The target is a DUF1398 domain-containing protein from Streptococcus. Its binding site combines a polar stretch of helix, a hydrophobic patch and an acidic loop.

Target sequence: MLNIIDIQKAHETFTGPDFPKLIQAFKEMGMVANTVSLEKGLVTYTDLVGDFVQQTGYQVHTLIALQADKEQAQADLKAHQSGQTTFPTFCEDMAKSGIAYWTIDLEAMTCTYYGQNDKAVMIENIQESNVIIKEKMICH

The starting design is a helical minibinder of 87 residues: SEEDEEIERLLRELERMANDPNYDPDEFERILMEALGKLFKDDELMMAYLPELKEKIKKFSPKAKRNIIAFLRRRLERLKRRRRRRQ

Predicted complex (target, then binder):
């Protein structure tokens, strides 16, 4: 099952443009999802039988807005993916826009952003060209 | 499709065994591995994990059985949806 040391080693080994190899390593561990929760301040890695391991994530200072602002969240995501914001700033921007957590689904190869009501606000298909940005959204 | 109907049959049998306190663990393993192989035949990354998974199947908790069956059902529905979009 998942082991946080193996996950950390994979991140260290397959940095930057090695997205296919990082994803391969995650799938070879049986990982099916990882979730960054701003609400809980945790990153959760889940396998195909529902077992999980967690680590401390970035702790937002901003109260998560009750109502999601999809257009603002999309703009902030684009700014982050283009390198305009740090991960802490991105997390604060997401909280302001009402995003409570996001989940990367490794079987579907999607990233879904959820509000406090667990309703999907936006969905992004993961492309190989986005590997570096996706890594920054999962592990810190 | 005919393969989708066979996979549905395998999943129903897995669900039956997951709810049976007297299920045959060897049969559960065999059917689960067959379903995984059919659902992930074109996914080299998942196929690489299957030998490790096989060694753990008989140790699955009831929750683990339910969760992996649910995962397989989500995979089947996604494959069905992808084929409709290509047609």
């Amino acid at each position: 099952m998942l082991n946080i040391i193996d996950i950390q080693k994979a991140h260290e080994t397959f940095t930057g443009p090695d997205f296919p190899k990082l994803i391969q390593a995650f799938k070879e561990m049986g990982m099916v999802a990882n979730t960054v929760s701003l609400e809980k301040g945790l990153v959760t890695y889940t396998d195909l039988v529902g077992d999980f391991v967690q680590q401390t994530g970035y702790q937002v200072h901003t109260l998560i807005a009750l109502q999601a602002d999809k257009e603002q969240a999309q703009a902030d995501l684009k700014a982050h993916q283009s390198g305009q914001t740090t991960f802490p700033t991105f997390c604060e921007d997401m909280a302001k826009s009402g995003i409570a957590y996001w989940t990367i689904d490794l079987e579907a190869m999607t990233c879904t952003y959820y509000g406090q009501n667990d309703k999907a606000v936006m969905i992004e298909n993961i492309q190989e060209s986005n590997v570096i940005i996706k890594e920054k959204m999962i592990c810190h | 499709s005919e393969e989708d109907e066979e996979i549905e049959r395998l999943l129903r049998e897995l669900e039956r065994m997951a709810n049976d306190p007297n299920y045959d663990p060897d049969e559960f393993e065999r059917i689960l591995m067959e379903a995984l192989g059919k659902l992930f035949k074109d996914d080299e990354l998942m196929m690489a994990y299957l030998p490790e998974l096989k060694e753990k199947i008989k140790k699955f908790s009831p929750k683990a059985k339910r969760n992996i069956i649910a995962f397989l059902r989500r995979r089947l529905e996604r494959l069905k949806r992808r084929r409709r979009r290509r047609q």

At the start, the binder's helix 3 lies against target Gln24 and Lys27 and reaches across to Leu48. Helix 4 covers the target's hydrophobic Val32, Leu48 and Val49 and forms salt bridges with Asp105 and Glu107, while helix 2 also touches Glu107.

Every structure and effect here is computed, not measured. Each design is made from the best design so far, and its mutations carry forward only if it ranks higher.

## Design 1: E52K

Variant E52K has a predicted affinity similar to that of the starting design. Binder Glu52, on helix 3, only grazes target Glu28. A lysine could in principle pair with that carboxylate, but Lys52 makes no lasting target contact, which may be why reversing the charge achieves so little.

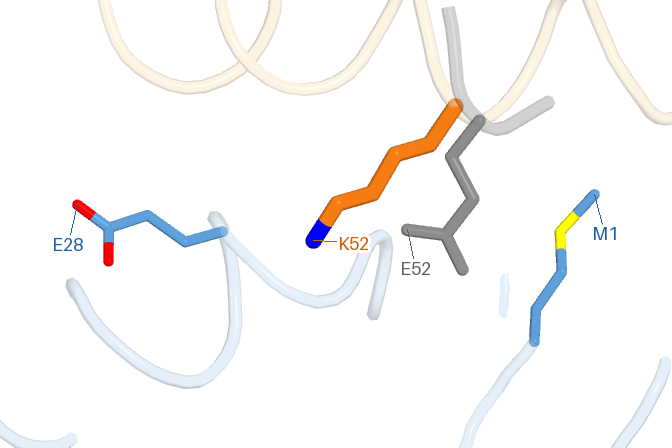
E52K beside target Met1 and Glu28, with the old side chain in gray, the new one in orange and target residues in blue. The close-ups each come from a single predicted structure, whose polar contacts are dashed; only those that persist from model to model count as bonds in the text.

## Design 2: I68L

Modeling suggests that the binder loses affinity with I68L. Ile68 on helix 4 rests against target Leu48 and Val49, whereas Leu68 reaches only Leu48. The side chains are similarly hydrophobic, so isoleucine's branching probably fits this patch better. Ile68 stays.

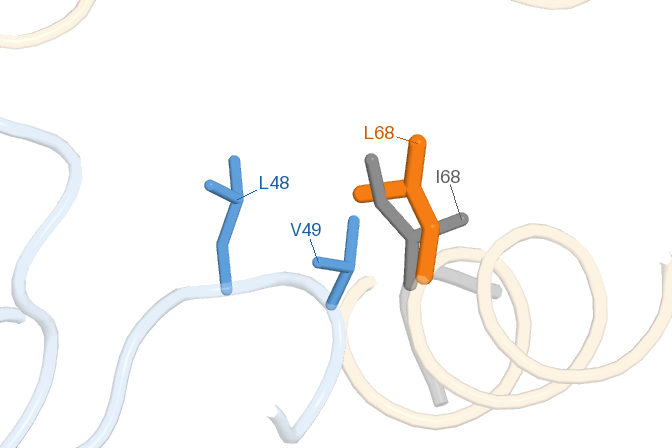
I68L with target Leu48 and Val49.

## Design 3: A48S

The A48S form is predicted to perform on a par with the starting design. Binder Ala48, on helix 3, has no stable target contact, and serine just brushes target Glu28. Its hydroxyl seems to lack the reach for a useful interaction.

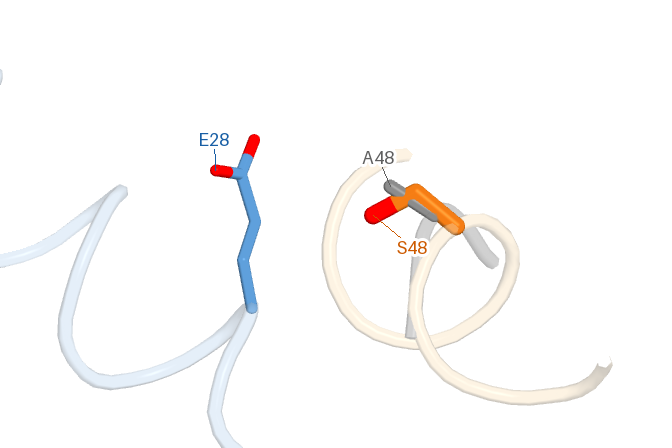
A48S with target Glu28.

## Design 4: L36F/A48R

For L36F/A48R, predicted binding moves upward. Neither original residue holds a target contact. Now binder Arg48 lies against target Glu28 and forms a salt bridge with it, while Phe36 on helix 2 lightly touches target Leu48. Elsewhere, binder Met46 gains packing with target Lys27, while binder Leu53 and Asn67 lose theirs with target Leu48 and Gly50, respectively.

The salt bridge is an appealing explanation, but this design cannot separate the mutations. Both carry forward.

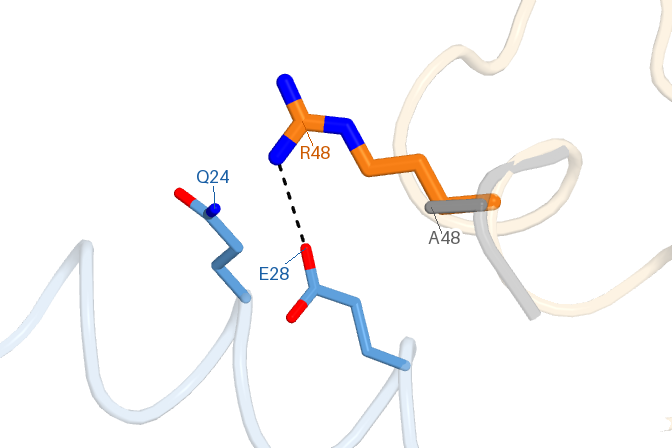
A48R with target Gln24 and Glu28.

## Design 5: F71H/R82K

With F71H/R82K, computed binding comes out far weaker than for the best design so far. On helix 4, His71 keeps the phenylalanine's contacts with target Val32, Leu48 and Glu107 and adds a hydrogen bond to Glu107. Lys82 gives up the arginine's faint contact with target Ala108.

Binder Phe36 and Met46 gain packing against target Leu48, but binder Ile68 loses it, and Arg75 loses its packing and salt bridge with target Glu107. A polar ring may unsettle this hydrophobic cluster, though R82K could share the blame. Both are dropped.

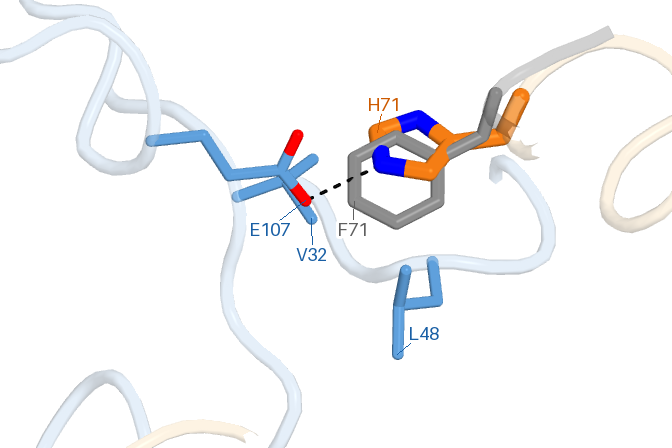
F71H with target Val32, Leu48 and Glu107.

## Design 6: R78K

The prediction is that R78K weakens binding greatly. Arg78 on helix 4 forms salt bridges with target Asp105 and Glu107 and packs against Glu107 and Ala108. The lysine variant cannot be placed reliably, so its contacts are unknown. Plausibly, arginine's broad guanidinium group spans the acidic loop in a way that lysine cannot. Arg78 stays.

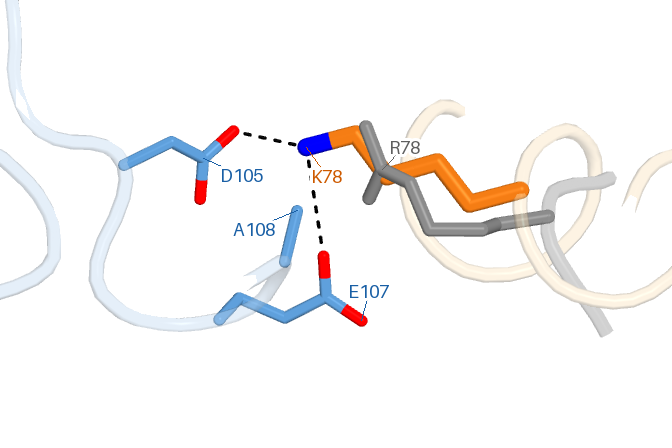
R78K with target Asp105, Glu107 and Ala108.

## Design 7: M46Y

Variant M46Y has higher predicted affinity than the best design so far. Met46 on helix 3 packs only against target Lys27. Tyrosine keeps that contact, extends to target Leu106 and Glu107, and hydrogen-bonds to the backbone of Met31. The larger ring appears to fill space that methionine leaves open, though the hydroxyl could also contribute. M46Y carries forward.

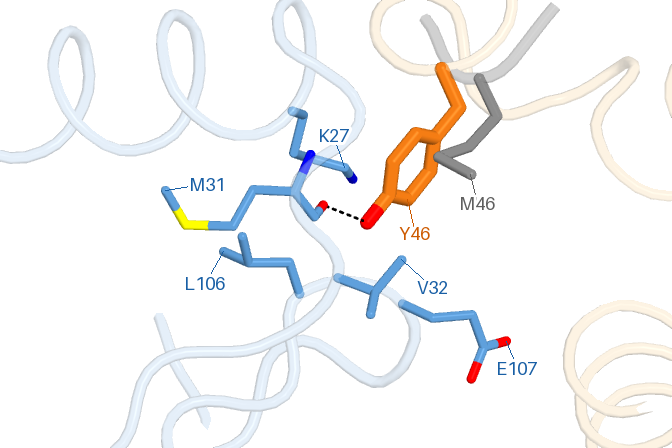
M46Y with target Lys27, Met31, Val32, Leu106 and Glu107.

## Design 8: F40L

Modeling suggests that F40L costs the binder affinity. Phe40 on helix 2 sits against target Glu107, which leucine hardly reaches, and binder Arg78 also loses its packing there. The ring may help hold that glutamate among its binder partners. Phe40 stays.

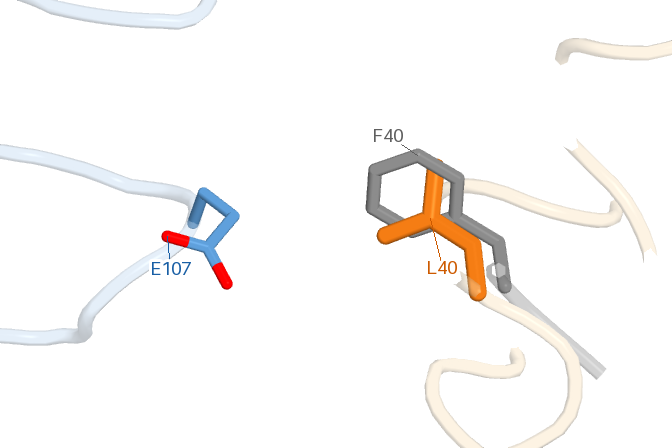
F40L with target Glu107.

## Design 9: R48S

The R48S form is predicted to perform worse than the best design so far. Binder Ser48 loses the packing and salt bridge with target Glu28. Nearby, binder Asp43 loses its salt bridge to target Lys27, and binder Leu45 and Tyr46 lose packing with target Gln24 and Lys27, respectively. A new hydrogen bond from binder Tyr49 to the Lys27 backbone apparently does not compensate. This supports a role for Arg48 itself, and it stays.

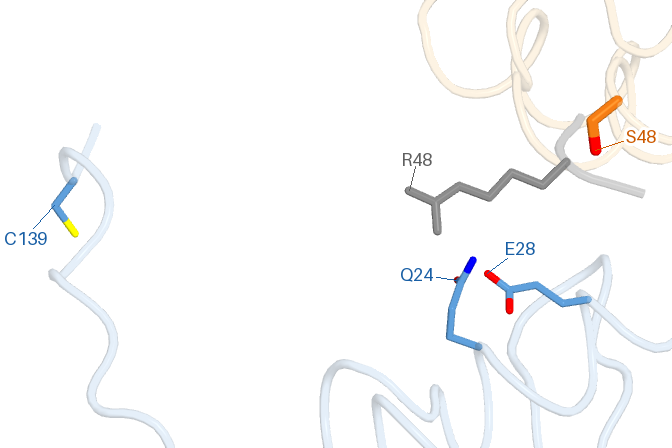
R48S with target Gln24, Glu28 and Cys139.

## Design 10: L45G

For L45G, predicted binding moves sharply upward. Leu45 on helix 3 packs against target Gln24 and Lys27, while glycine only skims those residues and Glu28. Binder Asp43 gains packing with Lys27, but binder Tyr46 loses contact with target Glu107, and Arg78 loses its salt bridge to target Asp105.

These contacts do not explain so large a gain. Perhaps removing a bulky hydrophobic group lets the binder settle more comfortably against the polar target helix. L45G carries forward.

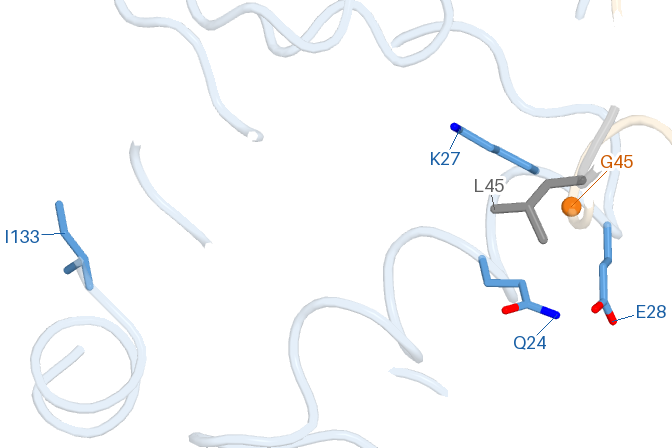
L45G with target Gln24, Lys27, Glu28 and Ile133.

## Design 11: F36M/R48F

With F36M/R48F, computed binding comes out about equal to that of the best design so far. Binder Phe36 by now packs against target Leu48, which methionine only grazes. Binder Phe48 lies against target Glu28 without the salt bridge, and binder Ile68 gains contact with target Val49. Packing by a large side chain may matter as much as charge at binder position 48, although the paired mutations could mask each other. Neither is kept.

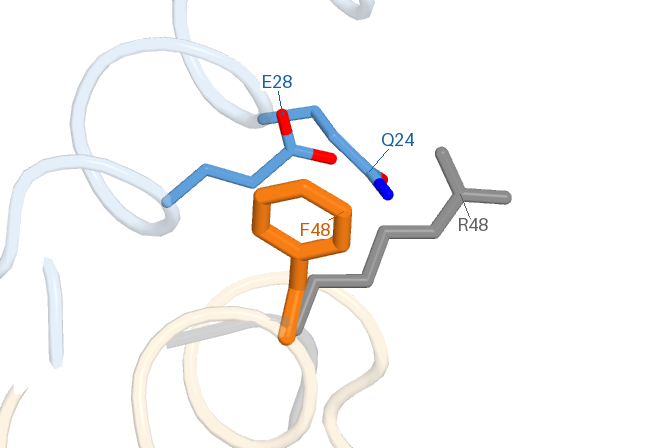
R48F with target Gln24 and Glu28.

## Design 12: Y49F

The expectation is that Y49F leaves binding essentially unchanged. Either ring on helix 3 covers target Glu28, Met29, Gly30 and Leu48, so the hydroxyl looks dispensable. Binder Phe49 and Phe60 also pick up target Met1, with no evident benefit. Tyr49 stays.

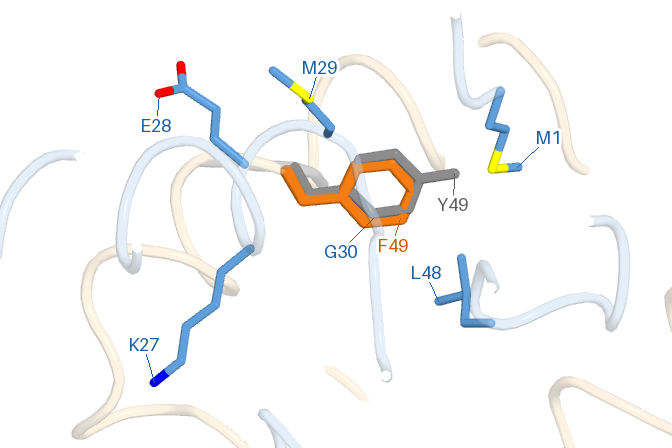
Y49F with target Met1, Lys27, Glu28, Met29, Gly30 and Leu48.

## Design 13: F60L

Variant F60L has a predicted affinity similar to that of the best design so far. Phe60, in a binder loop, leans on target Val49, and leucine makes only glancing contact. Helix 4 also covers Val49, which may make the loop's contribution minor. The mutation is not kept.

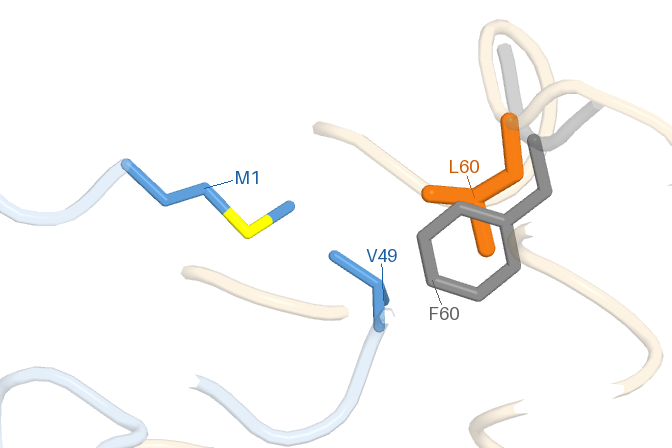
F60L with target Met1 and Val49.

## Design 14: G45L/Y46F

Modeling suggests that the binder loses affinity with G45L/Y46F. Binder Leu45 again meets target Gln24 and Lys27, while binder Asp43 loses its packing with Lys27. Phe46 loses the hydrogen bond to target Met31, keeps Lys27 and Leu106, and adds Val32 and Glu107. Binder Ile68 also gains target Val49. Given design 10, the returning leucine is the likelier cause, but this pair alone cannot prove it. Both are dropped.

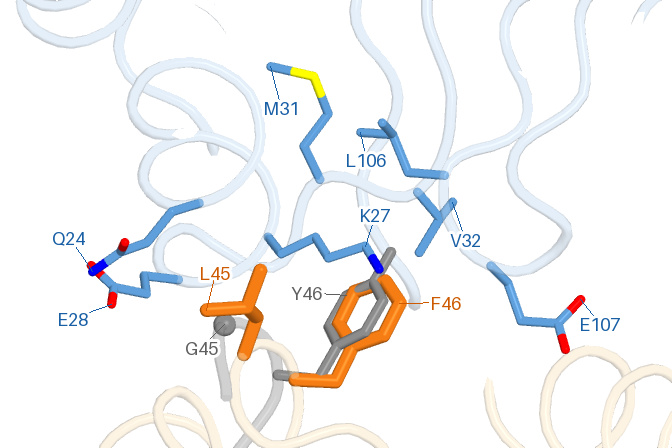
G45L/Y46F with target Gln24, Lys27, Glu28, Met31, Val32, Leu106 and Glu107.

## Design 15: R82H

The R82H form is predicted to perform on a par with the best design so far. Arg82 on helix 4 only brushes target Glu107 and Ala108, and histidine makes no persistent contact. The position looks peripheral, which points toward F71H as the main problem in design 5. Arg82 stays.

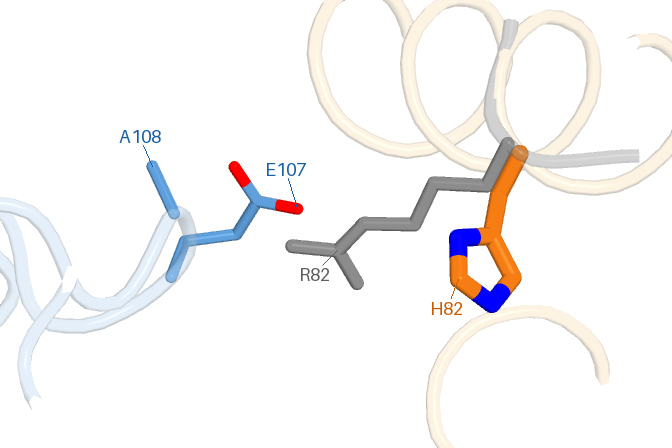
R82H with target Glu107 and Ala108.

## Design 16: E44N/Y46F

For E44N/Y46F, predicted binding shows no clear shift. On helix 3, Glu44 and Asn44 alike make only marginal contact with target Gln24. Binder Phe46 again trades the hydrogen bond to target Met31 for packing with Val32 and Glu107. Unless the mutations offset each other, the ring matters more than the hydroxyl, and Leu45 probably explains the loss in design 14. Neither mutation is kept.

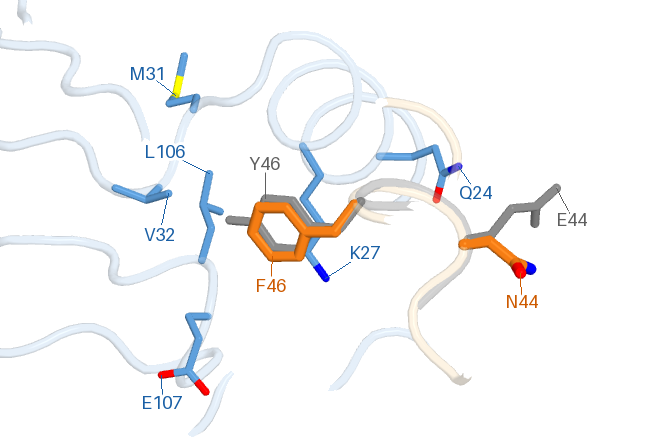
E44N/Y46F with target Gln24, Lys27, Met31, Val32, Leu106 and Glu107.

## The overall best and what the target wants

The best design overall carries L36F/L45G/M46Y/A48R. It ranks far above the start, and its interface is predicted with confidence.

Final sequence: SEEDEEIERLLRELERMANDPNYDPDEFERILMEAFGKLFKDDEGYMRYLPELKEKIKKFSPKAKRNIIAFLRRRLERLKRRRRRRQ

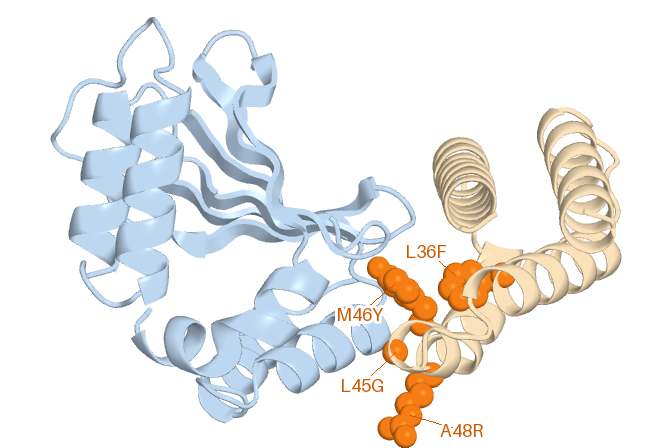
The final complex, with the target in pale blue, the binder in pale orange and side chains that differ from the start as orange spheres.

Along the target's polar helix, the predictions favor glycine over leucine at binder position 45, with Asp43 pairing with target Lys27. They favor aromatic rings at binder positions 46 and 49, where the hydroxyls appear optional. Binder position 48 seems to need enough length to pack against target Glu28, and arginine is the best-supported choice.

At the hydrophobic patch, they favor binder Ile68 and probably Phe71, with Phe36 and Ala64 adding packing and Asn67 hydrogen-bonding to the backbone of target Val49. At the acidic loop, they favor binder Phe40 and Arg78, which join Arg75 around target Glu107. Binder positions 44, 52, 60 and 82 tolerate at least some change.

The predictions argue against leucine at binder positions 40, 45 and 68, a short side chain at 48, lysine at 78 and probably histidine at 71. Several of these swaps look conservative, so matching charge or hydrophobicity is unlikely to be enough here without the right shape.